# Designing a nanobody against a DUF4365 domain-containing protein

A phenylalanine in a loop near the end of the target chain meets all three binding loops (CDRs) of the starting nanobody. The target is a DUF4365 domain-containing protein from Lactobacillales.

Target sequence: MKTKLTKQLESTLYQYCLEQGAYVVEEVAMPADKGIVDTLSYQQLPDGQIEWRCYELKVTKADFHSKAKLSFIGHYNYFVLPQQLYLEVQSEIPDHIGVLIYRAFDQRALELAPQPLRTSGFLTVAKKAQRQDLQVEQTPLISHFITSLFVRSIKPSV

Starting nanobody: QVQLVESGGGLVQAGGSLRLSCAASRRISRLLLIAWFRQAPGKEREFVAKILTVFNIITYGDSVKGRFTISRDNAEYLVYLQMDSLKPEDTAVYYCAAQEMGRKTPSEDDYDYWGQGTQVTVSS

A model of the two together, with the target as the first chain:
Amino acid sequence: MKTKLTKQLESTLYQYCLEQGAYVVEEVAMPADKGIVDTLSYQQLPDGQIEWRCYELKVTKADFHSKAKLSFIGHYNYFVLPQQLYLEVQSEIPDHIGVLIYRAFDQRALELAPQPLRTSGFLTVAKKAQRQDLQVEQTPLISHFITSLFVRSIKPSV
Amino acid sequence: QVQLVESGGGLVQAGGSLRLSCAASRRISRLLLIAWFRQAPGKEREFVAKILTVFNIITYGDSVKGRFTISRDNAEYLVYLQMDSLKPEDTAVYYCAAQEMGRKTPSEDDYDYWGQGTQVTVSS
Repeated sequence: MKTKLTKQLESTLYQYCLEQGAYVVEEVAMPADKGIVDTLSYQQLPDGQIEWRCYELKVTKADFHSKAKLSFIGHYNYFVLPQQLYLEVQSEIPDHIGVLIYRAFDQRALELAPQPLRTSGFLTVAKKAQRQDLQVEQTPLISHFITSLFVRSIKPSV
Repeated sequence: QVQLVESGGGLVQAGGSLRLSCAASRRISRLLLIAWFRQAPGKEREFVAKILTVFNIITYGDSVKGRFTISRDNAEYLVYLQMDSLKPEDTAVYYCAAQEMGRKTPSEDDYDYWGQGTQVTVSS
């Protein structure tokens, strides 16, 4: 069962990717047994350059230090962390891995919004990822991405 | 909200050609799927053609494959359906449809927005 904070980060990240003009899917199995990416996005930029981005969400220090396999196979790879967790772990993050930090909207902003807010908070770039070569073949990655777009997921009611 | 408006329908003789247009109120690249459907009187709505906007993947219905071509314009607000070698059985109201990019449960067969339709009549 995912925590409320984890769901808030997921939803905020999903909207963040959409607002950047990216196509986005969650919980994608990577080709060649390279694990499962929490969130995978694809975007073709106006200059024709292609960006595959992988995001890994961590909400607690124990979660961050777990030995779970991380699938940082994209051109750009990010941790997505609550602000307080980032302050605690920032020195442990490899130079080439970026960081998005999550901050909740304060209660007053929620009450005063002229329209319902789409998310519980927002993301800011604490550290830019360095571009790397794609760590998997693109053709099978495209196939996994398309399959994941239309896979029906069963989510527990809460 | 996305509005879709079809145009280009009309009367044409069998063997002729027509080009339908679908004008969208949002860039095509900001929608996940955009498709053409058709419905003849007394029949169920039939899939004609679709574009999955990521990677520009095109699929056609079996009854139109090889005769119809779906495409999108450079400005990304128009989708076209070029209909060649028209037959009387192609007579129908043609609808443009689109699926929202951020749907909670994406589906290849479920569409969020529909146009009002444009009549195509193919005489023998």

Numbering runs sequentially along each chain, without an antibody scheme, making that phenylalanine Phe150. Edited residues always belong to the binder, and the residues they touch belong to the target. All structures and binding effects are computed, not measured. Each mutant is built on and compared with the current lead, initially the starting nanobody.

1. Is Leu33 to Val, Leu52 to Tyr and Glu108 to Val worth pursuing, when all three old residues touch target Phe150 and Leu52 also meets Ile146? No, it is predicted to bind far worse. No reliable pose emerges, perhaps because the surface around Phe150 is reshaped on several sides.

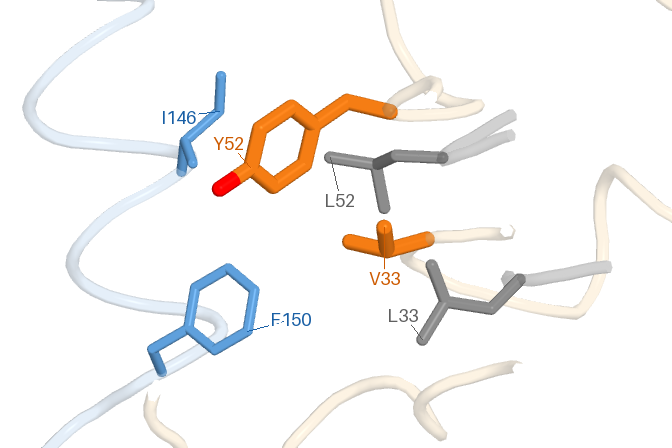
Leu52 to Tyr and Leu33 to Val (old side chains gray, new orange) beside target Ile146 and Phe150 (blue). Dashes in these pictures mark polar contacts in a single prediction; the text follows the consensus of the predictions, so the two can differ.

2. In CDR3, Gly102 grazes target Tyr14 and Leu18, and Ser107 grazes Phe150. Is binding preserved with Gly102 to Pro and Ser107 to His? No, predicted binding is greatly reduced. The placement is uncertain; proline may restrict the loop, or histidine may crowd it.

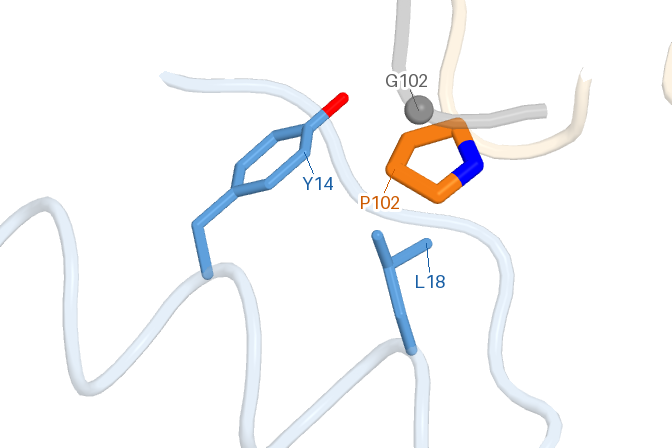
Gly102 to Pro, overlaid on the earlier pose, near target Tyr14 and Leu18.

3. Met101 rests on target Leu18 and Tyr23. How does Met101 to Trp look, with Gly102 to Trp near Tyr14 and Glu108 to Val at Phe150? Poor: modelled binding deteriorates sharply. There is no dependable pose, and adjacent tryptophans may be too bulky.

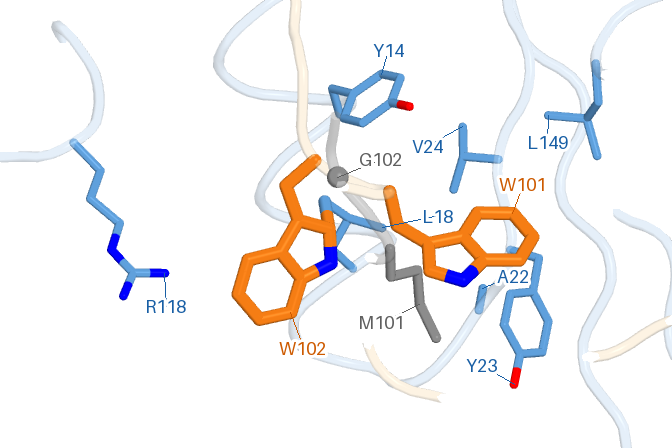
Met101 to Trp and Gly102 to Trp near target Tyr14, Leu18 and Tyr23.

4. Arg30 brushes target Leu18 and Gly21, Thr53 hydrogen-bonds to Tyr23, and Gln99 has no steady partner. Is binding stronger or weaker with Arg30 to Tyr, Thr53 to Phe and Gln99 to Tyr? Weaker, by prediction. Tyr30 meets Leu18, Phe53 lies against Tyr23, and Tyr99 stays unengaged. The pose shifts and binder Ser29 and Leu32 lose contacts with Tyr23, so the new packing may not repay the losses.

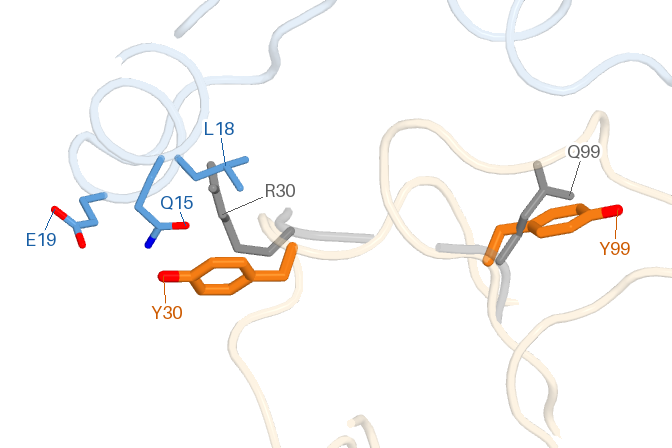
Arg30 to Tyr and Gln99 to Tyr, with the old binder overlaid on the new pose, near target Gln15, Leu18 and Glu19.

5. Ser29 hydrogen-bonds through its backbone to target Tyr23, Val54 touches Tyr23 and Tyr42, and Phe55 sits among Tyr42, Trp52, Ile142, Phe145 and Ile146. What would you expect from Ser29 to Ala, Val54 to Ile and Phe55 to Asp? Expect much weaker binding. No convincing pose forms, plausibly because burying a charge in this hydrophobic pocket is costly.

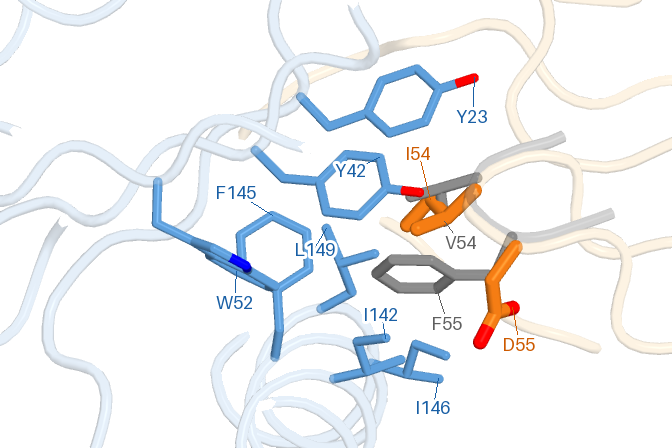
Val54 to Ile and Phe55 to Asp near target Tyr23, Tyr42, Trp52 and Phe145.

6. Is Gly102 to Asn with Glu108 to Gln worth pursuing, given that the glycine skims target Tyr14 and Leu18 and the glutamate touches Phe150? Not for predicted binding, which is about unchanged. Asn102 rests on Leu18, Gln108 keeps Phe150, and binder Thr53 gains a backbone hydrogen bond to Tyr23. The charge at 108 seems dispensable, and the current lead stays.

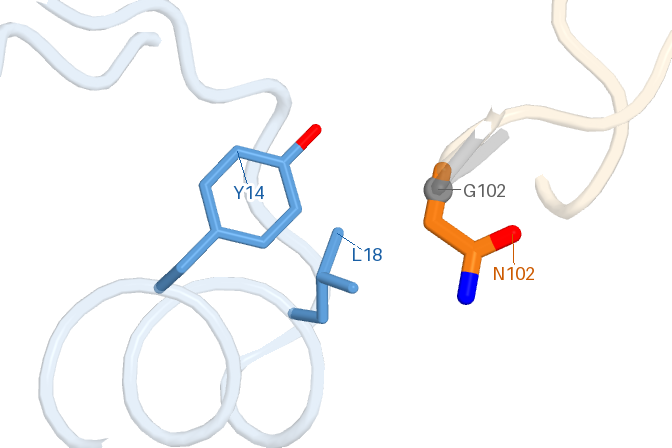
Gly102 to Asn beside target Tyr14 and Leu18.

7. Is binding preserved with Phe55 to Glu in the target's hydrophobic pocket, plus Gly102 to Leu and Ser107 to Ile at their light contacts with Leu18 and Phe150? No, computed binding falls steeply. The pose is unreliable. As with aspartate, the pocket probably disfavors an acid, though neither mutant isolates that edit.

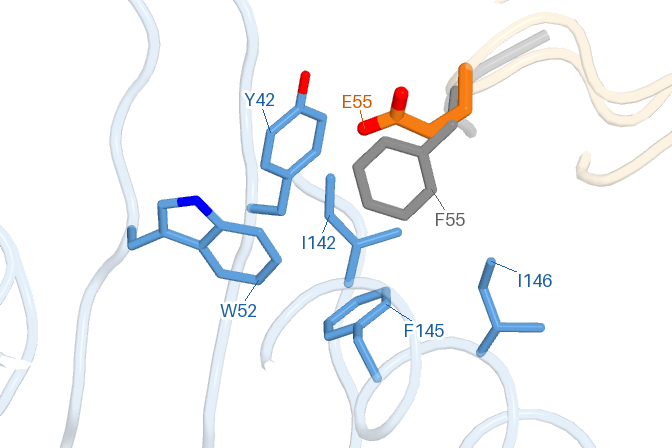
Phe55 to Glu, overlaid on the earlier pose, among target Tyr42, Trp52, Ile142, Phe145 and Ile146.

8. Leu52 touches target Ile146, shares Phe150 with binder Glu108, and neighbors the Thr53 hydrogen bond to Tyr23. How do Leu52 to Asn, Thr53 to Ala and Glu108 to Gln look? Poor: predicted binding is far worse. No clear pose results. Gln108 is tolerated in mutant 6, so suspicion falls on CDR2 losing a nonpolar side chain and a hydroxyl.

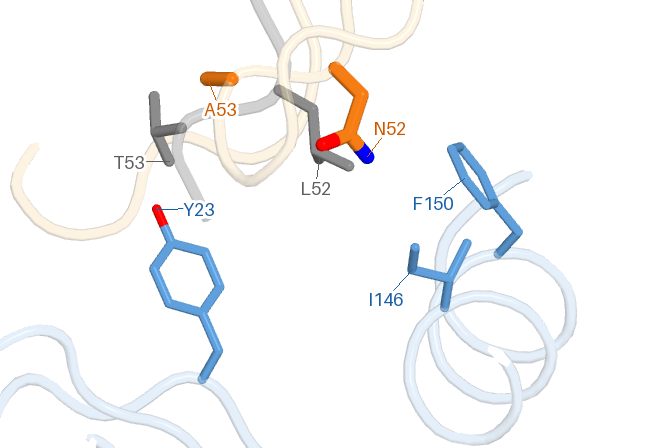
Leu52 to Asn and Thr53 to Ala near target Tyr23, Ile146 and Phe150.

9. Met101 contacts target Leu18 and Tyr23, and Glu108 contacts Phe150. Do Met101 to Leu and Glu108 to Pro make a stronger or weaker binder? Stronger, as modelled. Both new residues keep the same partners, so contacts do not explain the gain; reduced flexibility might. This becomes the current lead.

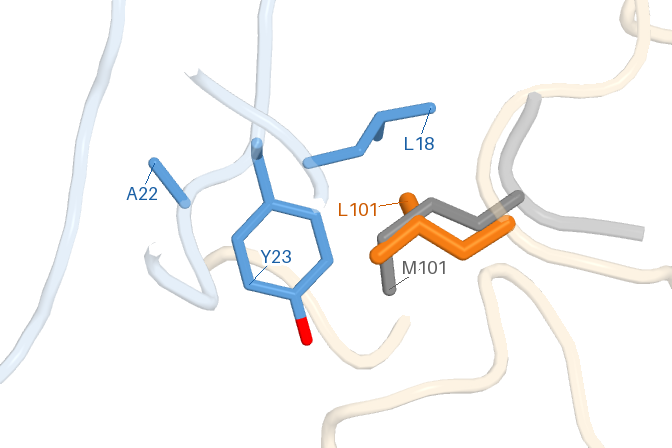
Met101 to Leu beside target Leu18, Ala22 and Tyr23.

10. What would you expect from Thr59 to Ile in CDR2 and Lys104 to Arg in CDR3, where neither old residue steadily touches the target? Expect far weaker binding. The nanobody has no trustworthy placement, and the earlier contacts offer no explanation.

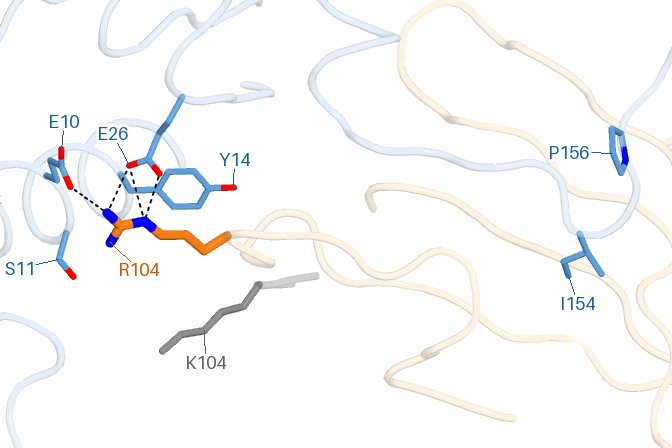
Lys104 to Arg near target Glu10, Tyr14 and Glu26.

11. Are Thr59 to Ile and Lys104 to Arg worth pursuing alongside Thr105 to Arg, replacing a residue that brushes target Ser153? No, predicted binding is again far worse. Arg104 lies on Tyr14 and forms a salt bridge with Glu26, but Ile59 and Arg105 find no steady partners, and binder Pro106 loses Leu149. A salt bridge alone is apparently insufficient.

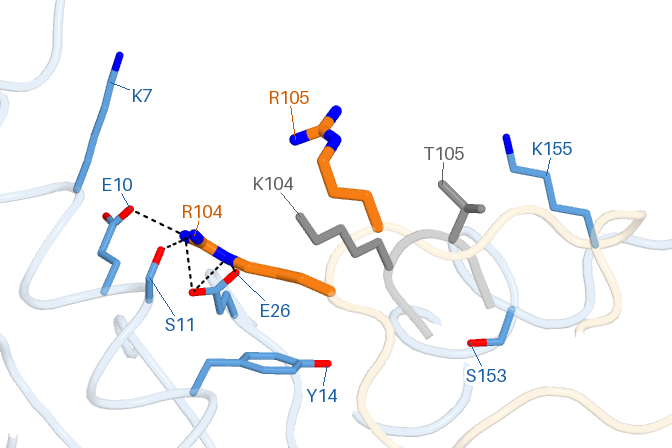
Lys104 to Arg and Thr105 to Arg near target Tyr14, Glu26 and Ser153.

12. Lys104 is unengaged, while Thr105 and Ser107 skim target Ser153 and Phe150. Is binding preserved with Lys104 to Arg, Thr105 to Arg and Ser107 to Asn? Preserved and improved, by prediction. In a shifted pose, Arg104 meets Tyr14 and pairs with Glu26, and Asn107 touches Val151. Arg105 hydrogen-bonds to the backbone of Ser148, Phe150 and Val151, despite the nearby positive charge of target Arg152. These bonds, absent in mutant 11, may anchor CDR3. All three edits join the current lead.

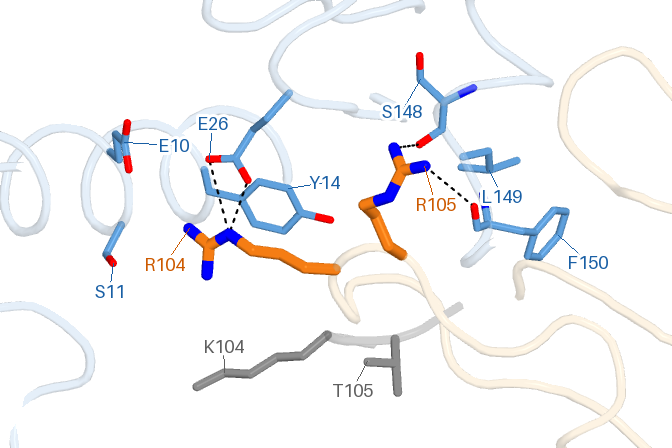
Thr105 to Arg and Lys104 to Arg near target Tyr14, Glu26, Ser148 and Phe150.

13. Thr53 hydrogen-bonds to target Tyr23, Val54 touches Tyr23, Tyr42 and Phe145, and Arg104 engages Tyr14 and Glu26. How do Thr53 to Val, Val54 to Pro and Arg104 to Lys look? Unremarkable, with computed binding about unchanged. Val53 only grazes Tyr23, Pro54 keeps both tyrosines, and Lys104 keeps the salt bridge. Binder Leu31 replaces Ser29 in bonding to Tyr23, and gains may balance losses. The current lead stays.

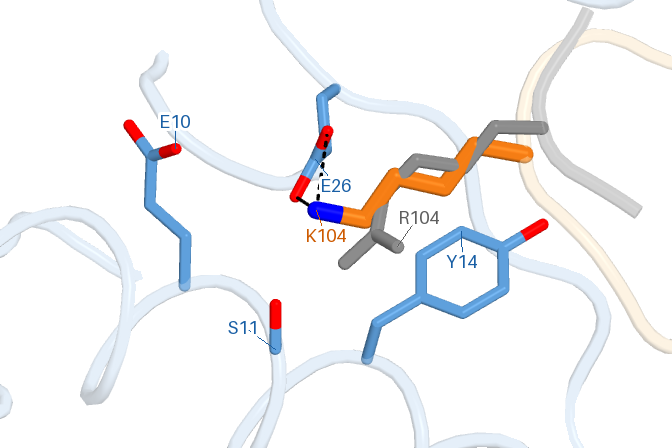
Arg104 to Lys near target Glu10, Ser11, Tyr14 and Glu26.

14. Leu33 rests on target Phe150, Ile58 lacks a steady partner, and Thr59 brushes Val158. Is binding stronger or weaker with Leu33 to Ile, Ile58 to Pro and Thr59 to Ile? Stronger, by prediction. Ile33 keeps Phe150, Pro58 makes a backbone hydrogen bond with Ser157, and Ile59 meets Ile154 and Pro156. Engaging the target's tail probably helps, though mutants 10 and 11 suggest Ile59 depends on its context. This becomes the current lead.

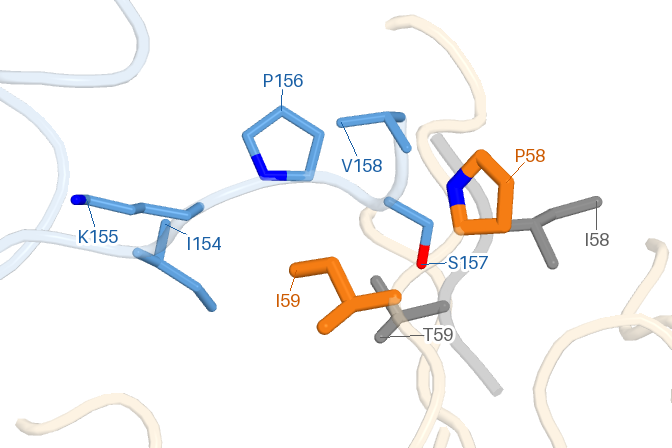
Thr59 to Ile and Ile58 to Pro along target Ile154 through Val158.

15. Leu101 touches target Tyr23, while Arg105 and Pro106 lie on Phe150 and hydrogen-bond to the Val151 backbone. What would you expect from Leu101 to Arg, Arg105 to Asn and Pro106 to Ser? Expect much weaker binding. The pose is uncertain, perhaps because CDR3 loses both nonpolar packing and rigidity.

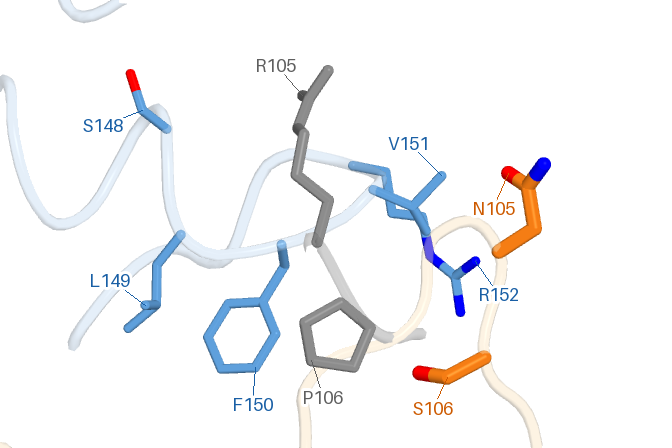
Arg105 to Asn and Pro106 to Ser, overlaid on the earlier pose, along target Ser148 through Arg152.

16. Ile59 rests on target Ile154 and Pro156, and Leu101 on Tyr23. Is Ile59 to Leu with Leu101 to Asn worth pursuing? No, modelled binding is far worse. The pose shifts: Asn101 keeps Tyr23 and bonds to the Ala22 backbone, but Leu59 disengages and binder Arg30 loses Gly21 and Ala22. These losses seem to outweigh the gains, including a salt bridge from binder Arg104 to Glu10.

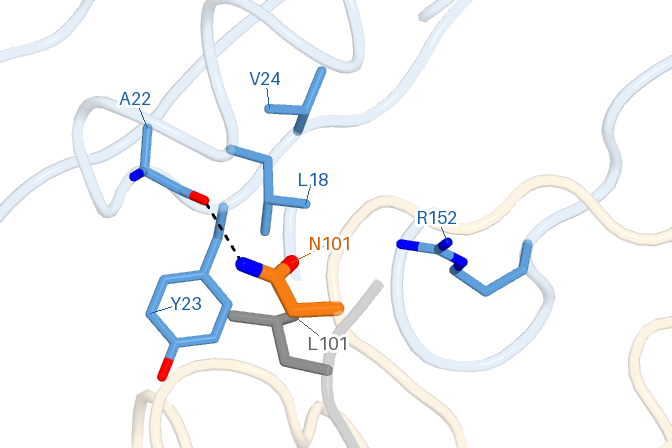
Leu101 to Asn near target Leu18, Ala22 and Tyr23.

17. Val54 touches target Tyr23 and Tyr42, Pro58 bonds to Ser157, and Pro108 meets Phe150 and Arg152. Is binding preserved with Val54 to Leu, Pro58 to Asn and Pro108 to Lys? No, predicted binding drops sharply. No reliable pose remains. Losing prolines may loosen the loops, and lysine may repel Arg152.

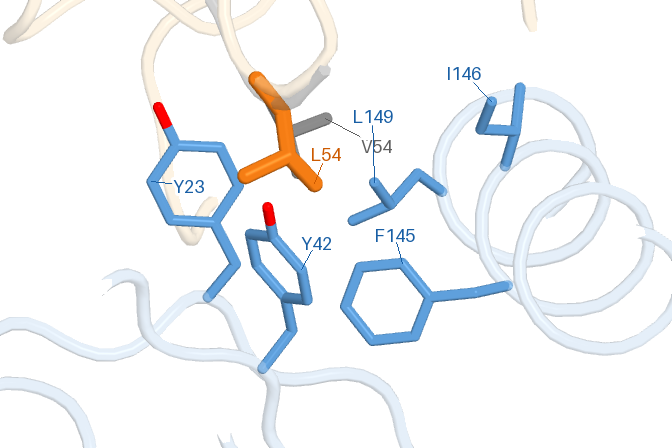
Val54 to Leu near target Tyr23, Tyr42 and Phe145.

18. Leu32 sits among target Tyr23, Leu149 and Phe150, and Ile57 touches Ile146 and Pro156. How do Leu32 to Phe and Ile57 to Thr look? Poor: computed binding deteriorates greatly. The placement is unclear; phenylalanine may crowd its niche, while threonine offers less nonpolar surface.

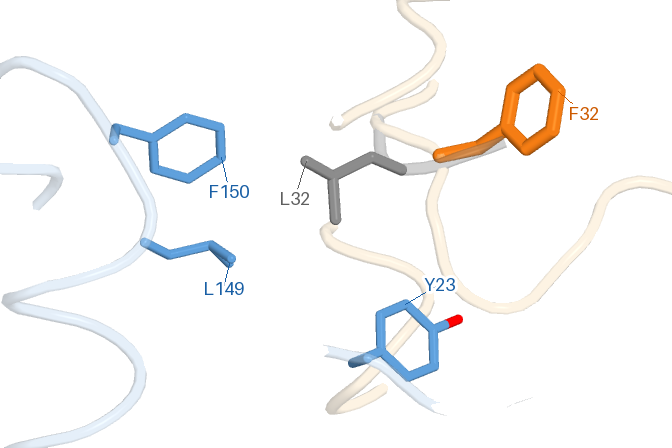
Leu32 to Phe, overlaid on the earlier pose, near target Tyr23, Leu149 and Phe150.

The best design is mutant 14, which also carries the edits of mutants 9 and 12. It has a confidently modelled interface and is predicted to bind far better than the start.

Final sequence: QVQLVESGGGLVQAGGSLRLSCAASRRISRLLIIAWFRQAPGKEREFVAKILTVFNIPIYGDSVKGRFTISRDNAEYLVYLQMDSLKPEDTAVYYCAAQELGRRRPNPDDYDYWGQGTQVTVSS

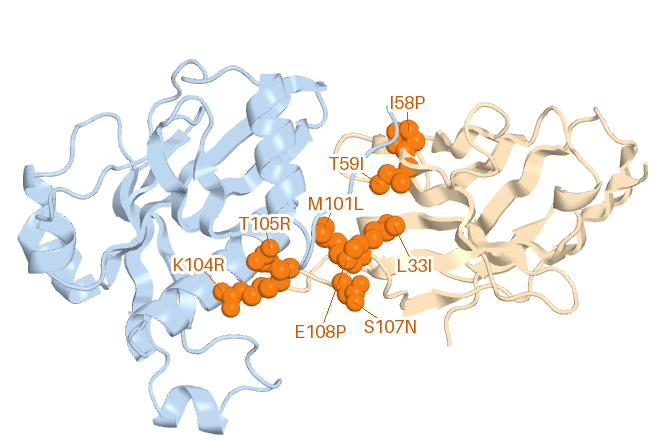
The final complex, with the target pale blue, the binder pale orange and the changed side chains as orange spheres.

The predictions favor a nonpolar core on the binder: aromatic Phe55 in the pocket around target Trp52, with aliphatic residues at 32, 33, 52, 54, 57 and 101 covering target Tyr23, Ile146 and Phe150. Around that core, they favor Pro58 and Ile59 along the target's tail, a positive residue at 104 facing target Glu26, and Arg105, Pro106, Asn107 and Pro108 along target Phe150 through Arg152. They disfavor mutants with acids at 55, larger aromatics at 32, 52, 53 or 101, polar replacements in the core, or loss of the interface prolines. Because every mutant combines edits, these preferences apply most safely to groups of residues.